A nanobody against a Eubacteriales recombinase domain-containing protein

The surface this nanobody covers is part helix, part loop: a helical face with exposed hydrophobic and polar side chains, and a long loop running to the end of the chain. It belongs to a recombinase domain-containing protein from Eubacteriales, possibly a single domain of it. Every structure and binding outcome here is computed, not measured.

Target sequence: MIRMIFDYYLSGASLGKVVDMLSEKRIPSPTGKERWTRAAIDKLLSNTKYIPIVGMEKYMSAQFEKDRRCNIDYDKTGSPRKATRYQSPVS

Starting nanobody: QVQLQESGGGLVQPGGSLRLSCAASGFTFSNRDMYWVRQAPEKGLEWVSTISGSGSTTYYADSVKGRFTVSRDNAKNTLYLQMNSLKPEDAAQYYCAKFNYDGQRYTRTYRGQGTQVTVSS

Computed backbone of the complex, before any changes:
């Protein structure tokens, strides 16, 4: 399921098309609903726990594809409140 | 504000070598994973290499393994890419990149303006 979502997204599918594909295959959402939200797919694609499953190359391709589609400048420091220590996902 | 500035690109013959540099500022460089990505004409961005904040762990795309070496000098806030045995398919605009990371997800991407690598006989 995880590899299929990444592969479909990287083939050019919109988040909505990924939702449609999962519904066609009757794959329930993480909360058990019949239909995923676009937000849930977006969060899945960016989650670093899937790096070991899809591999670094495919994972990074998805991150840059998300960035390419977004095409919005972040206009200032988007710094959240200091609440957690930075932890690297790759070390 | 995050700033990334790539340099070291140029024209080389097939089989040649180049060393790219990326000067970083506006964040704590030494604890951030860094990335090299490239973009050829009419193509999307292609991931090339990743290096951990300390420099102890490196990753490479299959297409560049054995030919490219990523490294960093945390005292100089500089990221490097040594490119050997260059091929025509390596010709691209090369960017260094970083992501914001919230402990679970990459959230925001920062890239420099890039440096052009051209490989022709």
């Amino acid at each position: 399921m995880i590899r299929m979502i990444f592969d479909y997204y990287l083939s050019g599918a919109s988040l909505g098309k990924v939702v449609d594909m999962l519904s066609e295959k009757r794959i329930p959402s993480p909360t058990g609903k019949e239909r995923w939200t676009r937000a849930a797919i977006d969060k899945l694609l960016s989650n670093t726990k899937y790096i070991p499953i899809v591999g670094m190359e495919k994972y990074m391709s998805a991150q840059f594809e998300k960035d390419r589609r977004c095409n919005i400048d972040y206009d200032k420091t988007g710094s959240p409140r200091k609440a957690t220590r930075y932890q690297s996902p790759v070390s | 504000q995050v700033q990334l500035q790539e340099s070291g690109g140029g024209l080389v013959q097939p089989g040649g070598s180049l060393r790219l540099s990326c000067a970083a500022s506006g964040f704590t460089f030494s604890n951030r994973d860094m990335y090299w990505v490239r973009q050829a004409p009419e193509k999307g961005l292609e991931w090339v290499s990743t290096i951990s904040g300390s420099g102890s762990t490196t990753y490479y795309a299959d297409s560049v393994k054995g030919r490219f070496t990523v490294s960093r000098d945390n005292a100089k806030n500089t990221l490097y890419l040594q490119m050997n045995s260059l091929k025509p398919e390596d010709a691209a605009q090369y960017y260094c990149a970083k992501f914001n990371y919230d402990g679970q997800r990459y959230t925001r991407t920062y890239r420099g303006q890039g440096t052009q690598v051209t490989v022709s006989s």

Numbering runs sequentially along each chain, not by an antibody scheme. Each round mutates the best binder so far, which I call the baseline. The starting design cannot be placed reliably on the target, so its contacts are unknown.

Round 1 is Arg105Leu+Arg108Lys, removing one positive charge from CDR3 and reshaping another. This is likely a poorer binder than the baseline. Its placement is also uncertain, so contacts offer no explanation.

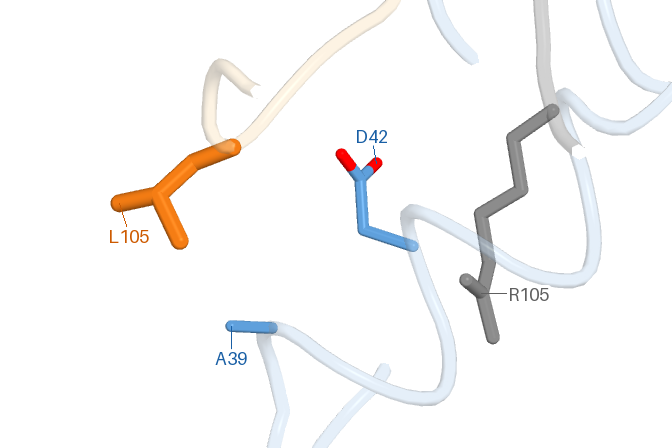
Arg105Leu near target Ala39 and Asp42, overlaid in the variant's pose, with the old side chain gray, the new one orange and target residues blue. Each close-up shows one of several predicted models, with close polar atoms joined by dashes; some don't hold up in repeat predictions, and the text doesn't count them.

Round 2, Ser52Trp, puts a bulky aromatic into CDR2. The calculations indicate that it is about neutral toward complex formation, and the binding mode remains unresolved.

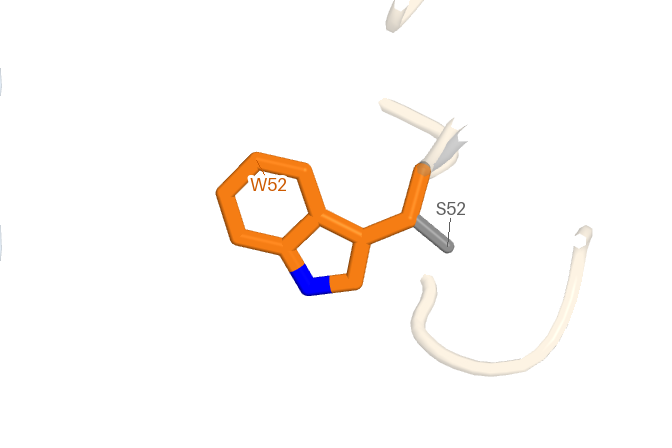
Ser52Trp overlaid in the variant's pose, with no target residue near enough to draw.

Round 3, Arg32Met+Tyr101Ser, removes a charge from CDR1 and a ring from CDR3. The variant is predicted to bind less tightly than the baseline. With no trustworthy pose, I cannot say why.

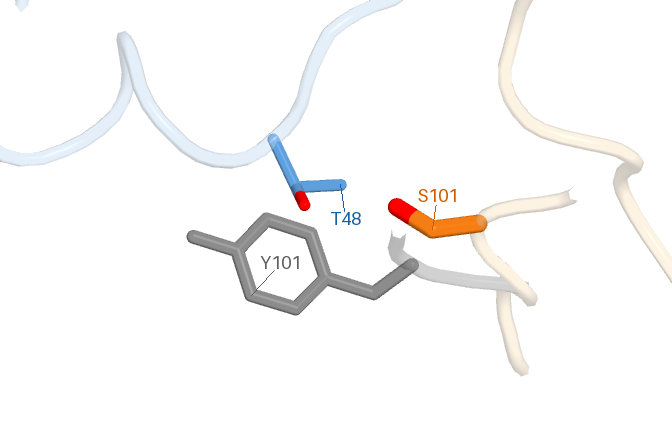
Tyr101Ser near target Thr48, overlaid in the variant's pose.

Round 4, Thr50Asn, trades a branched CDR2 side chain for an amide. Computed verdict: neutral. There are still no dependable contacts to interpret.

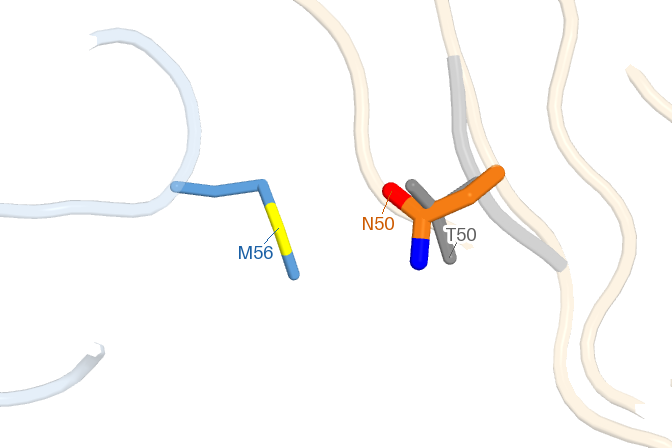
Thr50Asn near target Met56, overlaid in the variant's pose.

Round 5, Tyr101Ile+Arg108Val, gives CDR3 two branched hydrophobic residues. Relative to the baseline, it lowers predicted affinity. The pose is unsettled, and either mutation could be responsible.

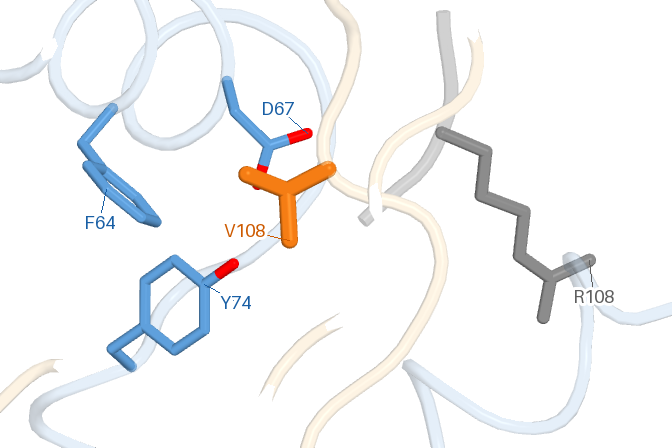
Arg108Val near target Phe64, Asp67 and Tyr74, overlaid in the variant's pose.

Round 6, Tyr106Met, replaces a CDR3 ring with a flexible chain. In a word, the prediction is neutral. Without a defined interface, that says little about the ring's value.

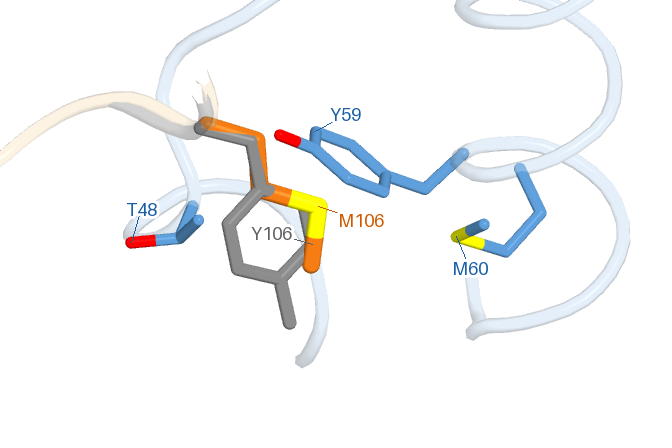
Tyr106Met near target Thr48, Tyr59 and Met60, overlaid in the variant's pose.

Round 7, Gly53Asn, adds a side chain in CDR2. This is likely a far better binder, and it becomes the baseline. The nanobody now has a credible pose, with its Asn53 against target Tyr86. That contact may help, as may a stiffer loop once the glycine is gone.

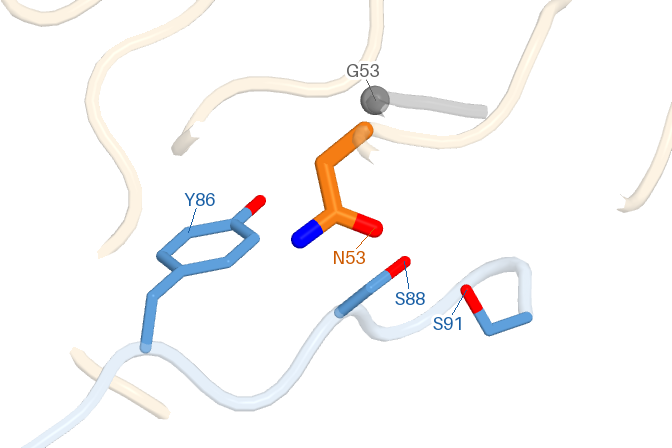
Gly53Asn with target Tyr86, Ser88 and Ser91.

Round 8 is Tyr101Asp+Tyr106Asp. Binder Tyr101 hydrogen-bonds to target Thr48 and rests against Thr48, Tyr86 and Pro89. Binder Tyr106 contacts target Thr48, Tyr59 and Pro89, and shares a backbone hydrogen bond with target Ser46. The calculations indicate that the pair strongly disfavors complex formation. No reliable pose survives, plausibly because small carboxylates cannot replace rings on this uncharged patch.

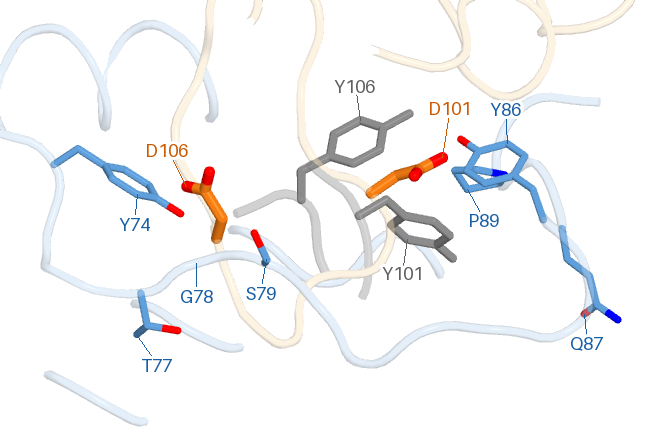
Tyr101Asp+Tyr106Asp overlaid in the baseline's pose, with target residues including Tyr74, Tyr86 and Pro89.

Round 9 is Asn53Met+Phe99Tyr. Binder Asn53 touches target Tyr86, while Phe99 in CDR3 lies on the target's helical Met60, Gln63 and Phe64. The variant is expected to bind far less tightly. Its placement becomes uncertain. A hydroxyl may be costly on that largely hydrophobic patch, though the methionine could equally be at fault.

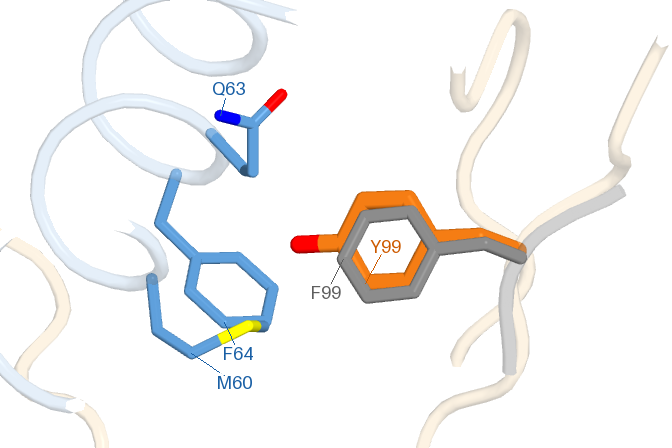
Phe99Tyr overlaid in the baseline's pose, with target Met60, Gln63 and Phe64.

Round 10 is Tyr35Arg+Tyr101His. Tyr35 in CDR1 sits against target Met60, and binder Tyr101 spans target Thr48, Tyr86 and Pro89. Computed verdict: a large loss. The pose is no longer dependable. I suspect the charge beside methionine, the smaller and more polar ring, or both.

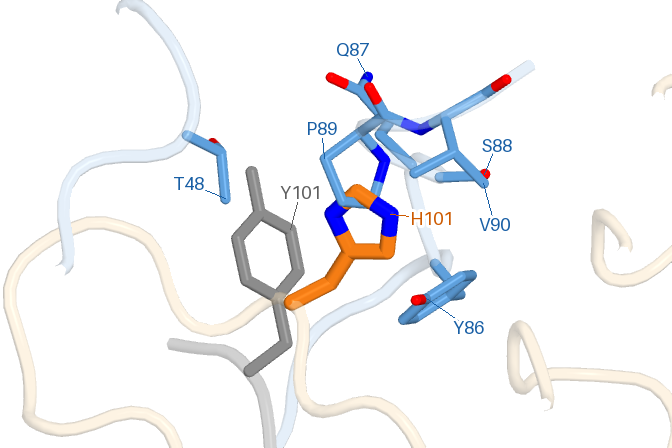
Tyr101His overlaid in the baseline's pose, with target Thr48 and Tyr86 through Val90.

Round 11 is Ser52Lys+Arg108Ser, at binder positions touching target Ser91 and Tyr74 respectively. It sharply lowers predicted affinity. The nanobody shifts: its Lys52 finds no steady partner and its Ser108 only grazes target Arg85. Binder Gln104 picks up target Asn47, but binder Asp33, Thr50 and Tyr59 lose contacts with target Val90, which probably costs more.

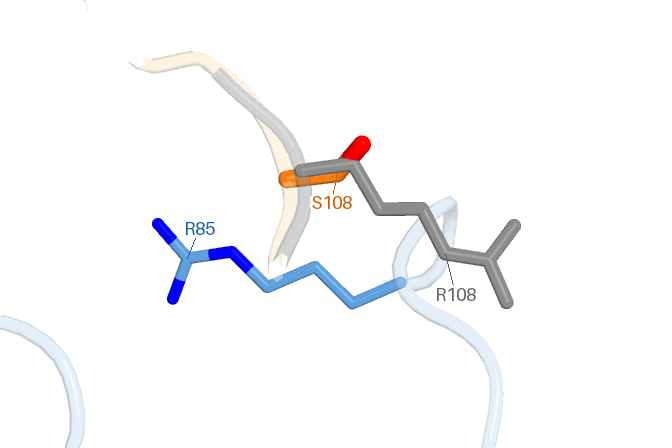
Arg108Ser near target Arg85, overlaid in the variant's pose.

Round 12 is Arg32Leu+Phe99Leu. Binder Arg32 leans on target Tyr86, and binder Phe99 on target Met60, Gln63 and Phe64. My summary of the prediction: much worse. The variant cannot be placed with confidence. Leucine may cover the helical patch less fully than a ring does, but the two mutations are not separated here.

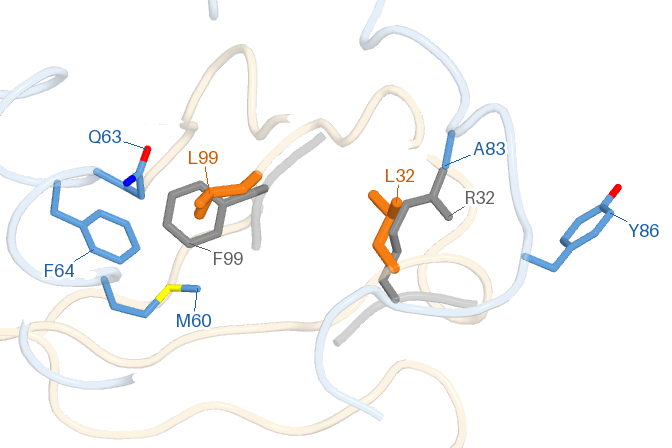
Arg32Leu+Phe99Leu with target Met60, Gln63, Phe64, Ala83 and Tyr86.

Round 13 is Asp33Ser. This CDR1 aspartate hydrogen-bonds to target Tyr86 and Ser88 and touches Val90. The variant is likely a far poorer binder. One mutation is enough to unsettle the pose, presumably because serine lacks the reach and the paired acceptor oxygens to hold those target residues.

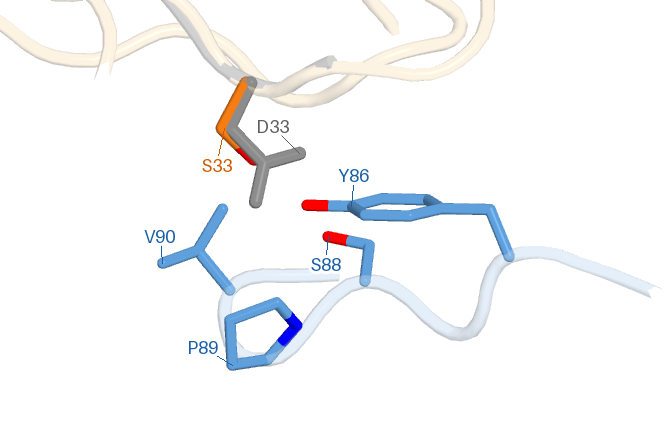
Asp33Ser overlaid in the baseline's pose, with target Tyr86, Ser88, Pro89 and Val90.

Round 14 is Thr50Asn+Thr109Ser. Binder Thr50 meets target Val90, and Thr109 in CDR3 meets target Asp67. The calculations come out heavily against this complex. In a shifted pose, binder Ser109 hydrogen-bonds to target Asp67 and binder Asn50 just brushes target Met56, while binder Asn31, Arg32 and Asp33 lose contacts with target Tyr86. Thr50Asn is neutral in round 4, but perhaps there is no settled interface to disturb in that background.

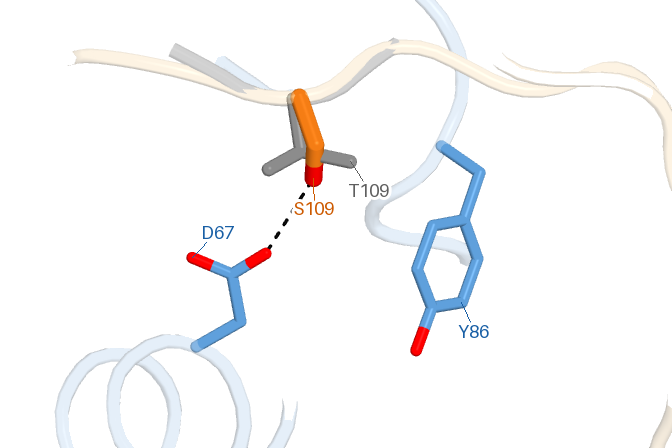
Thr109Ser near target Asp67 and Tyr86, overlaid in the variant's pose.

Round 15 is Asn100Asp, at a CDR3 residue that hydrogen-bonds to the backbone of target Gly78. The variant is predicted to bind more tightly and becomes the baseline. The aspartate has no steady target contact, so contacts do not explain the gain.

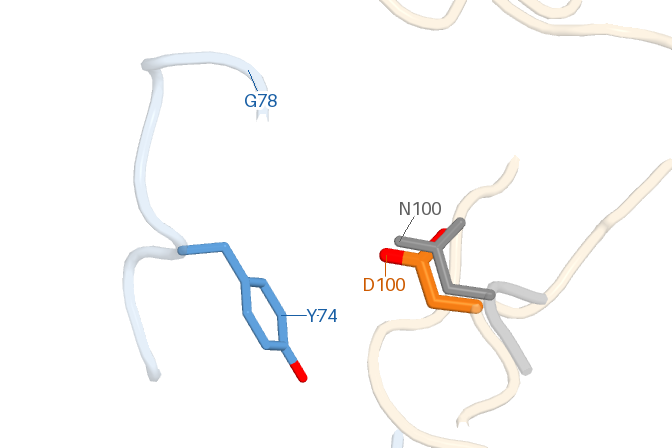
Asn100Asp with target Tyr74 and Gly78.

Round 16 is Asn31Arg, at a CDR1 residue resting on target Tyr86. Computed verdict: neutral, so the baseline stays. The arginine hydrogen-bonds to the backbone of target Thr84, and binder Asp33 and Asn53 gain packing against target Ser88. Binder Arg32 and Asp33 let go of target Tyr86, so the changes may simply cancel.

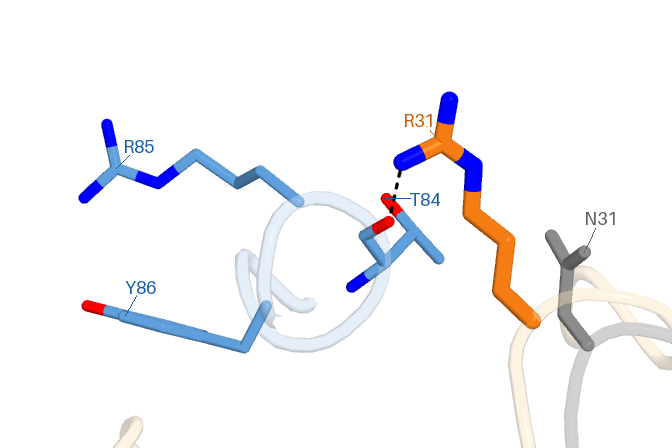
Asn31Arg with target Thr84, Arg85 and Tyr86.

Round 17 is Gly26Ala+Thr107Val. Gly26 in CDR1 and Thr107 in CDR3 only skim target Arg81 and Tyr74 respectively. The pair greatly lowers modelled affinity and leaves the pose uncertain. Such faint contacts do not account for that, though altered loop shape might.

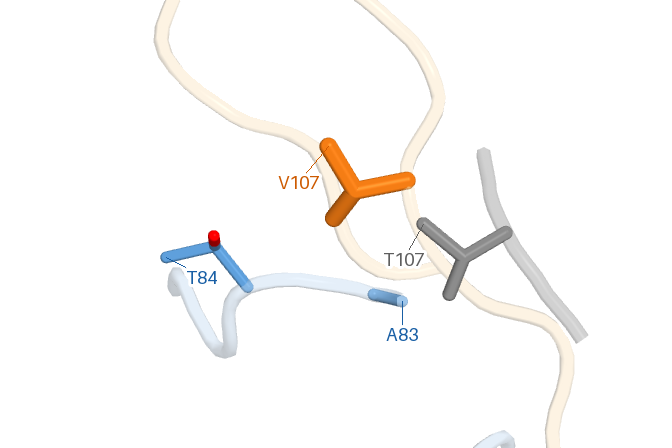
Thr107Val with target Ala83 and Thr84.

Round 18 is Arg32Leu+Arg105Tyr. Binder Arg32 contacts target Tyr86, and binder Arg105 lies along target Lys43, Ser46 and Asn47. In a word, the prediction is better, and both mutations carry forward. The tyrosine keeps the arginine's partners, while the leucine has no steady contact and binder Asp33 and Asn53 release target Tyr86. A neutral ring may suit the neighborhood of target Lys43 better than another positive charge, though neither mutation is tested alone. The result also makes Phe99Leu the likelier culprit in round 12.

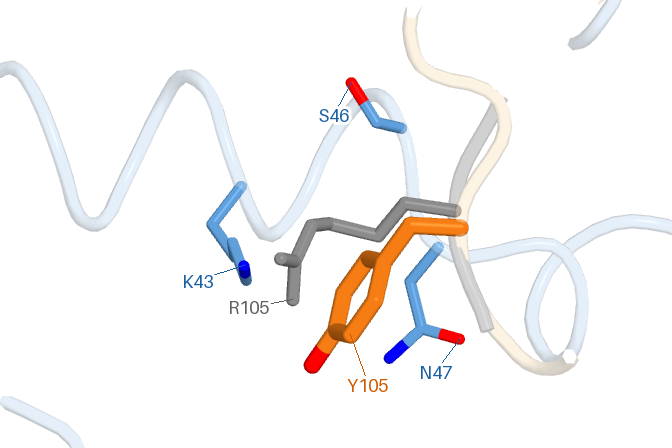
Arg105Tyr with target Lys43, Ser46 and Asn47.

Round 19 is Tyr101Glu, replacing the ring that hydrogen-bonds to target Thr48 and contacts Tyr86 and Pro89. This is likely a far poorer binder than the baseline. The glutamate finds no stable partner and the nanobody moves. Binder Gln104 and Tyr105 make new contacts with target Lys49 and Asn47 respectively, but binder Asp33 loses target Ser88 and Val90, and binder Thr50 loses Val90 too. The tyrosine seems to position the nanobody between the target's helix and loop.

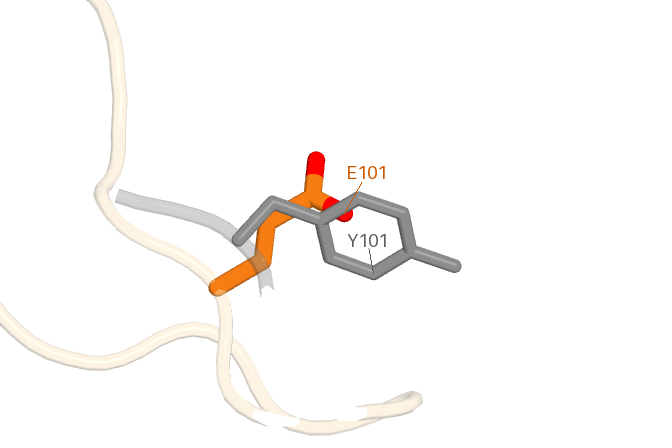
Tyr101Glu overlaid in the variant's pose, with no target residue near enough to draw.

The best design overall comes from round 18. It carries Arg32Leu+Gly53Asn+Asn100Asp+Arg105Tyr and is predicted to bind far better than the start, with moderate confidence in its interface.

Final sequence: QVQLQESGGGLVQPGGSLRLSCAASGFTFSNLDMYWVRQAPEKGLEWVSTISNSGSTTYYADSVKGRFTVSRDNAKNTLYLQMNSLKPEDAAQYYCAKFDYDGQYYTRTYRGQGTQVTVSS

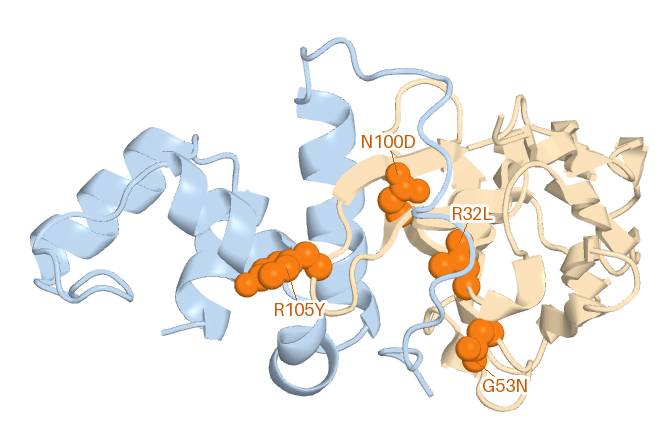
The final complex, with the target pale blue, the binder pale orange and side chains that differ from the start as orange spheres.

On the target's helical face, the predictions favor hydrophobic cover for Met60 and Phe64. The binder supplies it with Tyr35, Ala97 and Phe99, plus framework Val37, Leu45 and Trp47, while its Arg111 forms a salt bridge with target Asp67. They also favor CDR3 aromatics: Tyr105 along target Lys43, Ser46 and Asn47, and Tyr101 and Tyr106 linking target Thr48 to Pro89.

Along the target's loop, they favor binder Asp33 hydrogen-bonded to target Ser88, binder Thr50 and Tyr59 around target Val90, and a small Ser52 beside target Ser91. Asparagine is preferred to glycine at binder position 53, and aspartate to asparagine at 100, although neither makes a steady contact in the final model. The clearest things to avoid are shortening binder Asp33 to serine and replacing Tyr101 with an acid. Paired mutations suggest, less firmly, leaving binder Tyr35, Phe99 and Tyr106 alone.